# Which side chains suit a binder for the DNA polymerase III chi subunit?

A tryptophan stands on a helix of the target, beside a loop that carries a phenylalanine and a proline. This patch of the DNA polymerase III chi subunit from Methylococcaceae faces helices 2 and 3 of a 67-residue minibinder.

Target sequence: MPRIDFYLLPGADAYQRRLTACKLIEKAYRQGHRVYLRTASPEETQSLDNLLWTFRQGSFVPHEVAGPPSAPTEAPVMLGHGPAPLAMNDVLVNLGTQVPEDYARFERVAEFIDEDEAVKRAGRARYKAYKEAGHVPETHKLDIR

Starting binder: MKVSEEELKEAIKELVELLKDYEETVKGMSEEEALGPQYTFFKEFWEILKSYGVTNYTEIYEEVAKQ

Here is the predicted structure of the unmutated complex.
Amino acid sequence: MPRIDFYLLPGADAYQRRLTACKLIEKAYRQGHRVYLRTASPEETQSLDNLLWTFRQGSFVPHEVAGPPSAPTEAPVMLGHGPAPLAMNDVLVNLGTQVPEDYARFERVAEFIDEDEAVKRAGRARYKAYKEAGHVPETHKLDIR
Amino acid sequence: MKVSEEELKEAIKELVELLKDYEETVKGMSEEEALGPQYTFFKEFWEILKSYGVTNYTEIYEEVAKQ
């Protein structure tokens, strides 16, 4: 069963939530983890693809947009709005609104909630769904500057 | 897959030249102005690493950045 972590951000700024995910992805990558970033849409995938190259001066986080799940993966970080490549089973970072259908094969799942009402509502629904599936998610209140 | 010492030396030489070109390009730019050049630089850096089969990405990036 994966370890599930919910990160609670102050404010309702979608950019800040995405930036925070990028920072977590960089940390995981530098620790040697493979990461799949699940986005909510093709548009968000394109935004995050660009943001991961530019979010911090001097940050180098090699990544690629995922193709079909059976396709080879070369990058340590992959992102997309659909299911993760089949070879990936380490860290899942979820920016989508629903519980990812493939979450259970990952060792860790990172979830993000902020003060935006729609984001908060969808995140509470995912939290409840994880609990109903037998998980004990941990919650982390983030101090963002 | 491991890269030969000779291949690694060639990769680092290419990456150092890429870094020097990038640094010249962004000289005097604001952070906002430099976003496009940084995007291009990191993508090309990544493509060069892939073309040589280098897998210790962070270590190589940090080594090149010291140049």

Every structure here, and every gain, loss or tie, is a computational estimate rather than a measurement. Each round edits the template, meaning the best binder so far, and is judged against it.

## Round 1: F42M

Would F42M be preferred over the template for engaging the target?

Prediction: No, the template binds better. The binder's Phe42 lies against target Trp53, Gly58, Ser59 and Phe60, while methionine reaches only the two aromatics. Binder Gln38 also loses its hydrogen bonds to the target backbone at Trp53 and Arg56. New contacts elsewhere apparently cannot offset this looser hold on the loop.

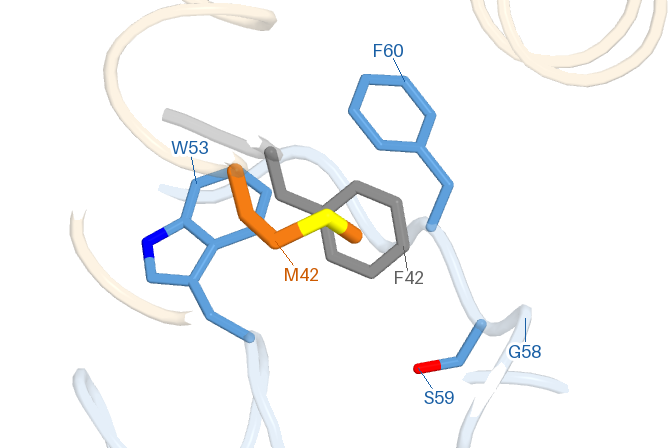
F42M near target Trp53, Gly58, Ser59 and Phe60, with the old side chain gray, the new one orange and target residues blue. Throughout, dashed lines are the polar contacts of just the one model drawn; some don't hold up in repeat predictions, and the text doesn't count them.

## Round 2: W46H

If you tried W46H, what would you anticipate for binding?

Prediction: A steep decline. The binder's Trp46 spans target Trp53, Pro62, Glu64, Glu74 and Ala75, and hydrogen-bonds to Glu64. With histidine, the binder cannot be reliably placed. The smaller, more polar ring may be unable to cover this surface while reaching the glutamate.

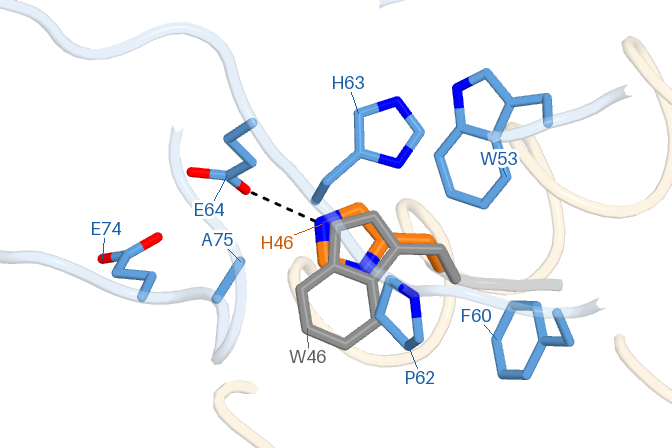
W46H beside target Trp53, Pro62 and Glu64.

## Round 3: W46Y

Does W46Y weaken or strengthen the association?

Prediction: It strengthens it. Tyrosine gives up target Glu74 and Ala75 but keeps Trp53, Pro62 and the Glu64 hydrogen bond, and adds Phe60. Binder Tyr57 also gains contact with Phe60. The phenol seems well shaped to sit among the target's rings while offering its hydroxyl to the carboxylate. W46Y enters the template.

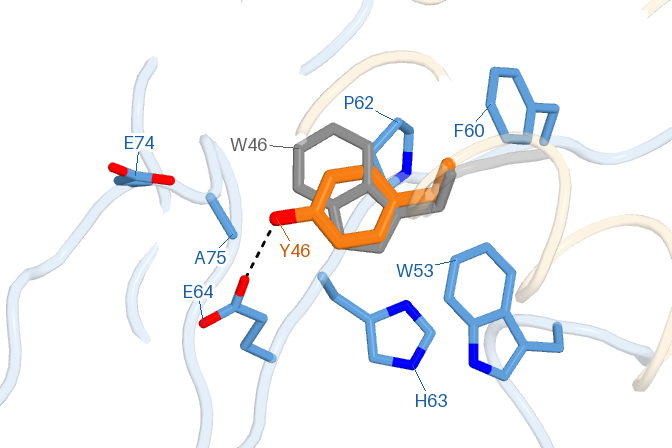
W46Y among target Trp53, Phe60, Pro62 and Glu64.

## Round 4: Y57A

I'm curious: does Y57A leave the target more firmly bound?

Prediction: No, far less firmly. The binder's Tyr57, on helix 3, covers target Phe60, Pro62 and Pro76, whereas alanine touches only Phe60. Binder Lys43 also slips off target Trp53. Aromatic faces pair well with proline rings, so uncovering both prolines is a likely cost.

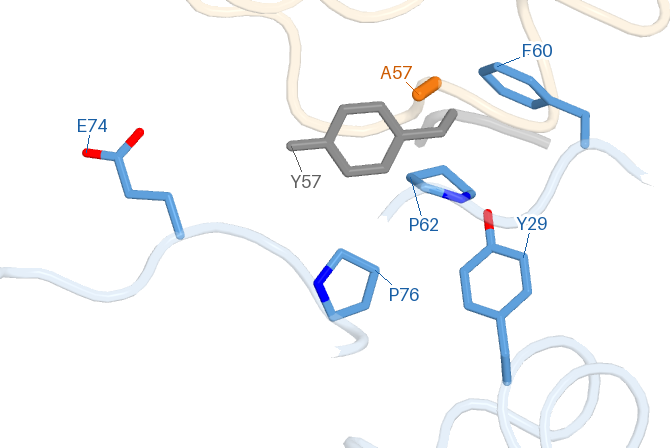
Y57A near target Phe60, Pro62 and Pro76.

## Round 5: Y39E and F42Q

What is the call on Y39E with F42Q: keep, cut or indifferent?

Prediction: Cut; binding worsens greatly. Like the tyrosine it replaces, binder Glu39 meets target Asn50 and Trp53, and it adds a hydrogen bond to Asn50. Binder Gln42 keeps Trp53 and Phe60, drops Gly58 and hydrogen-bonds to the Ser59 backbone. Binder Tyr57 leaves Phe60. These contacts do not readily explain so large a fall, and neither edit can be singled out.

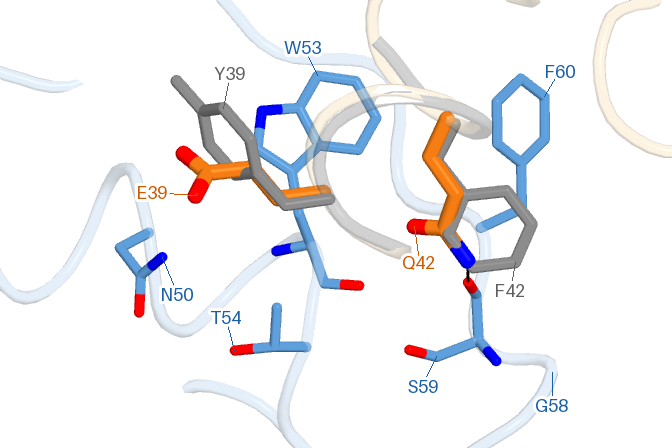
Y39E and F42Q facing target Asn50, Trp53, Ser59 and Phe60.

## Round 6: Y46T

Would Y46T be favored over the template?

Prediction: No, the template binds far better. No dependable arrangement of the complex emerges. Threonine has a hydroxyl, but is probably too short to deliver it to target Glu64, and it has no ring to lay against Trp53, Phe60 and Pro62.

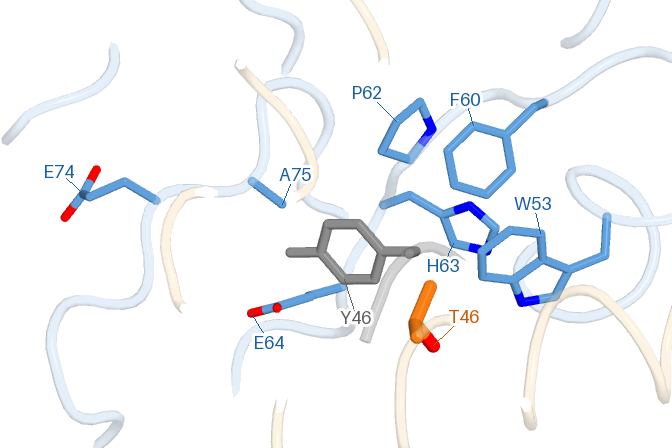
Y46T beside target Trp53, Phe60, Pro62 and Glu64.

## Round 7: Y39F and Y46F

What would you anticipate from Y39F together with Y46F?

Prediction: A large decline. The binder's position becomes uncertain, so new contacts cannot be read. Each edit removes only a hydroxyl. Binder Tyr46 hydrogen-bonds to target Glu64, while Tyr39 simply rests against Asn50 and Trp53. That makes Y46F the likelier cause, though this pair alone cannot settle it.

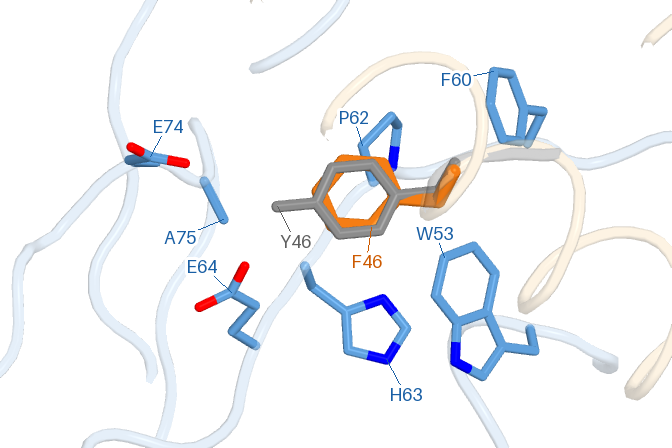
Y46F, laid onto the template's pose, near target Trp53, Pro62 and Glu64.

## Round 8: K50S

Does K50S loosen or tighten the association?

Prediction: It loosens it sharply. The binder's Lys50 forms a salt bridge with target Glu64, and the serine variant finds no convincing fit. Short and neutral, serine presumably leaves that acidic residue without a countercharge.

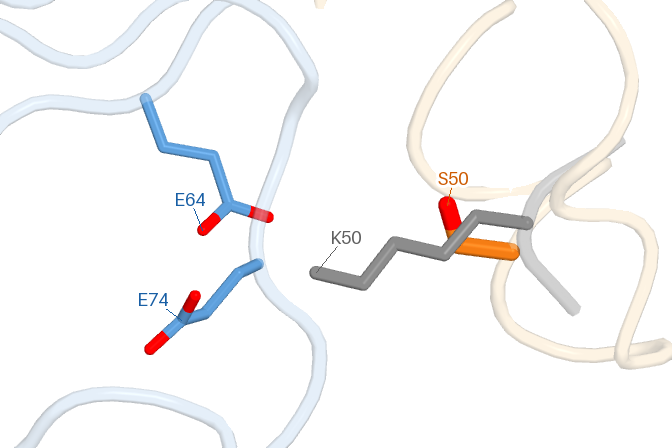
K50S opposite target Glu64 and Glu74.

## Round 9: L35I and F45I

I wonder, do L35I and F45I together hold the target more firmly?

Prediction: No, much less firmly. Binder Leu35 only grazes target Thr54, and isoleucine makes fuller contact, as does binder Tyr39. Binder Ile45 still meets target Phe60, as Phe45 does. The contacts do not explain the drop. Two beta-branched residues might strain helix 2, or the lost ring might matter.

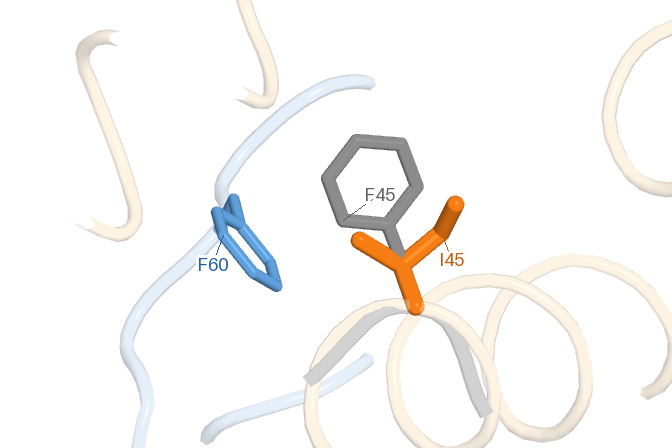
F45I next to target Phe60.

## Round 10: K43Y and Y61V

Keep, cut or indifferent on K43Y with Y61V?

Prediction: Cut; binding is much worse. In the template, binder Lys43 lies along target Trp53 and binder Tyr61 against target Phe60. The variant has no trustworthy placement. Tyrosine could crowd the tryptophan, and valine could fall short of the phenylalanine, but the effects cannot be separated.

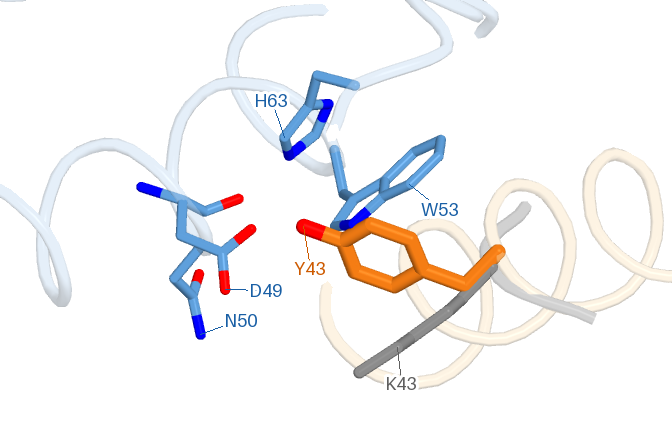
K43Y, laid onto the template's pose, near target Asp49, Asn50 and Trp53.

## Round 11: Y39F

Would Y39F alone be preferred over the template?

Prediction: No, the template binds better. Binder Phe39 keeps target Asn50 and Trp53 and adds Thr54, so lost contacts are not the explanation. This partly polar spot may favor a side chain with a polar tip. Because this decline is milder than in round 7, Y46F probably contributes to the collapse there.

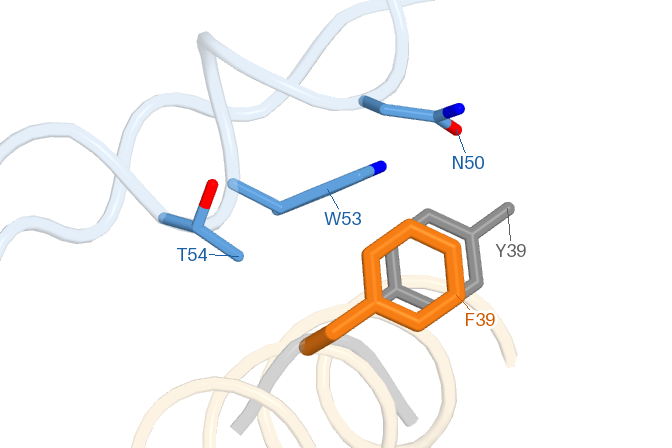
Y39F against target Asn50, Trp53 and Thr54.

## Round 12: Y39R and F42N

If you tried Y39R with F42N, what would you expect?

Prediction: An improvement. Binder Arg39 retains target Asn50 and Trp53, and its positive charge may suit the tryptophan ring. Binder Asn42 leaves Gly58 but keeps Trp53 and Phe60, and hydrogen-bonds to the backbone of both Trp53 and Ser59. Its short amide seems to bridge helix and loop, where the glutamine of round 5 bonds only to Ser59.

Binder Gln38 gains target Thr54, while binder Tyr57 loses Phe60. The credit belongs to the pair, and both edits join W46Y in the template.

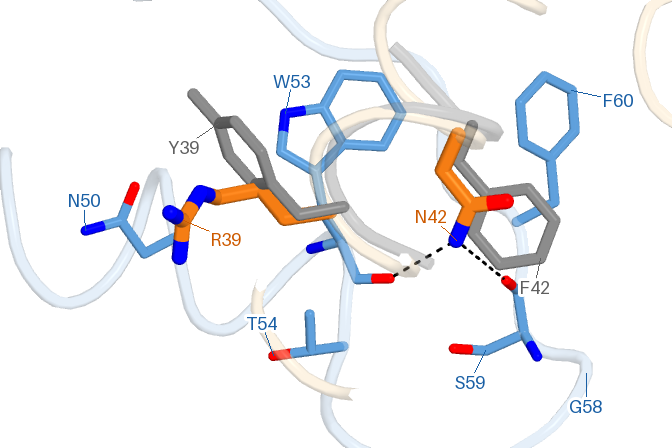
Y39R and F42N facing target Asn50, Trp53, Ser59 and Phe60.

## Round 13: T58D

Does T58D weaken or strengthen the association?

Prediction: It weakens it. The binder's Thr58 hydrogen-bonds to target Tyr29. Aspartate keeps that bond, leans against the ring and adds a salt bridge with target Arg30, so the contacts alone would suggest a gain. Binder Glu62 already pairs with Arg30, and a second acid may bring more repulsion than benefit.

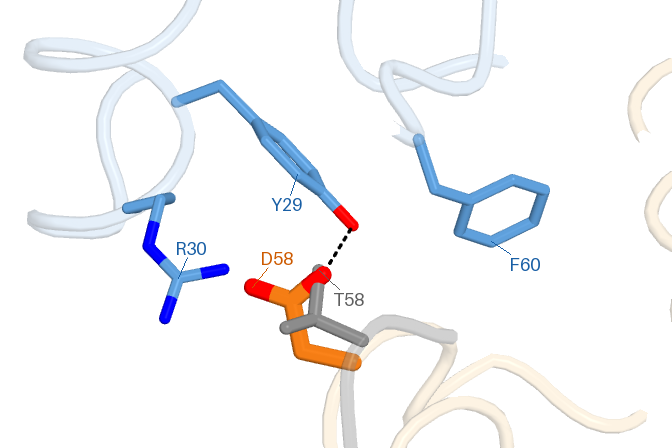
T58D near target Tyr29 and Arg30.

## Round 14: L35V

I'd like to know whether L35V leaves the target more firmly bound.

Prediction: No, less firmly. Valine sits against target Thr54, which binder Leu35 only skims, but binder Gln38 loses its hydrogen bond to the backbone of target Arg56. As with isoleucine in round 9, closer contact comes without a gain, perhaps because beta-branching suits this helix poorly.

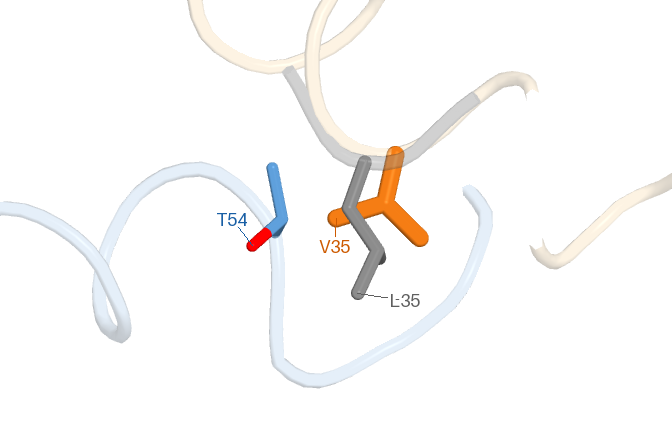
L35V beside target Thr54.

## Round 15: F45Y and Y57M

What is your call on F45Y with Y57M: keep, cut or indifferent?

Prediction: Cut; binding falls steeply. Binder Tyr45 stays against target Phe60, and binder Leu49 joins it. Binder Met57 keeps target Pro62 but loses Pro76. That loss echoes round 4, although the added hydroxyl at position 45 could also contribute.

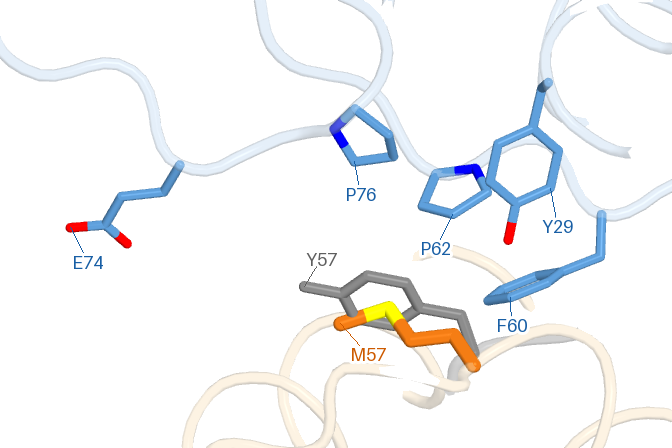
Y57M near target Phe60, Pro62 and Pro76.

## Round 16: Y46R and T58Y

Would Y46R with T58Y engage the target better than the template?

Prediction: No, the template binds far better. The binder lacks a credible docked position. Arginine could in principle pair with target Glu64, but it sacrifices the ring that lies among Trp53, Phe60 and Pro62. Tyrosine may also be too bulky where binder Thr58 meets target Tyr29. Either edit could be responsible.

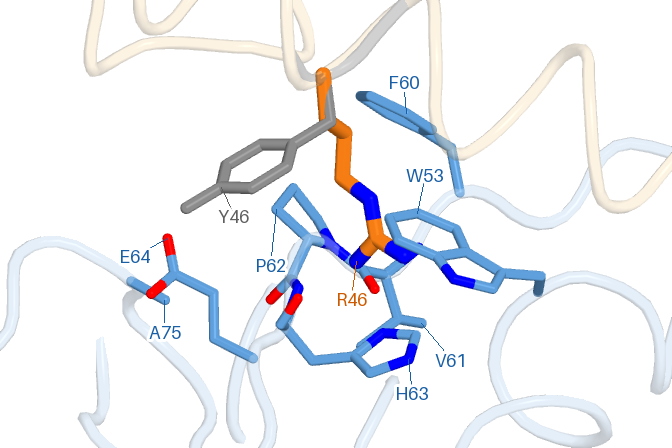
Y46R, laid onto the template's pose, near target Trp53, Phe60, Pro62 and Glu64.

## Round 17: Y57L

What outcome would you anticipate from Y57L?

Prediction: A large decline. Binder Leu57 abandons target Pro62 and Pro76 for Phe60 and a backbone hydrogen bond to Tyr29. Binder Thr55 and Asn56 pick up target Glu74 and Pro76, but binder Thr58 and Glu62 lose their bonds to target Tyr29 and Arg30. Without tyrosine across the prolines, helix 3 appears to settle less favorably.

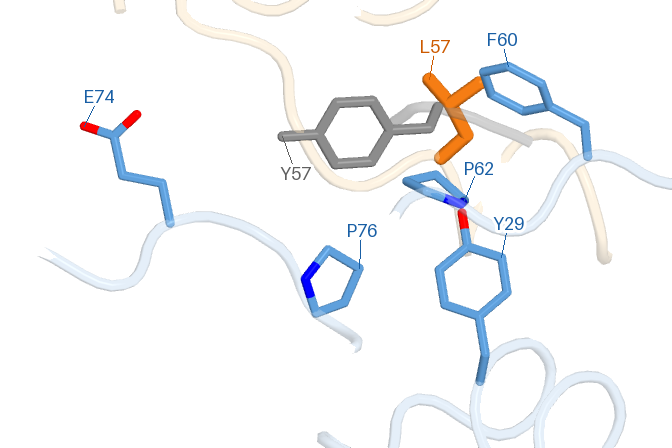
Y57L near target Tyr29, Phe60, Pro62 and Pro76.

## What does this target want from a binder?

The best design overall comes from round 12 and carries Y39R, F42N and W46Y. It is predicted to bind far better than the starting binder, with a confidently modelled interface.

Final binder: MKVSEEELKEAIKELVELLKDYEETVKGMSEEEALGPQRTFNKEFYEILKSYGVTNYTEIYEEVAKQ

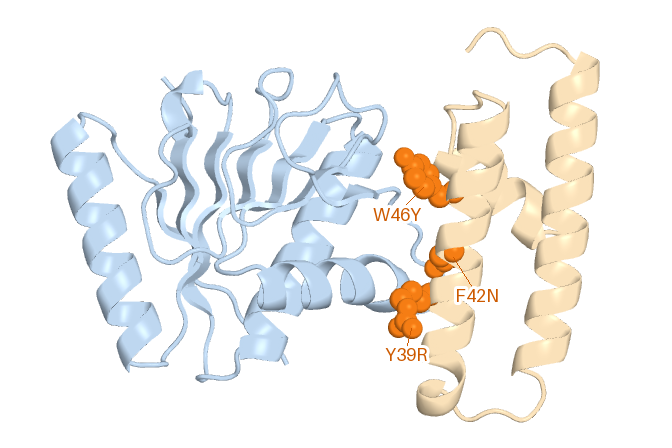
The final complex, with the target pale blue, the binder pale orange and side chains that differ from the start as orange spheres.

The predictions favor a ring that can also donate a hydrogen bond at binder position 46. Tyrosine does best, reaching target Trp53, Phe60, Pro62 and Glu64, with binder Lys50 supplying a countercharge to that glutamate. At binder position 57, they favor tyrosine's broad face across target Pro62 and Pro76.

Around target Trp53, the preferred combination is binder Arg39 with Asn42, a long cation and a short amide that bonds to the backbone. Binder Gln38 adds a bond to the backbone of target Arg56. The best design also keeps binder Lys43 along Trp53 and the rings of Phe45 and Tyr61 against target Phe60, though these are only tested in paired edits. Neutral Thr58 and acidic Glu62 link the binder to target Tyr29 and Arg30.

The predictions argue against histidine or threonine at binder position 46, non-aromatic replacements at 57, serine at 50, methionine at 42, phenylalanine at 39, aspartate at 58 and beta-branching at 35. Several of these add contacts and still lose, so a new contact is not enough reason to expect tighter binding.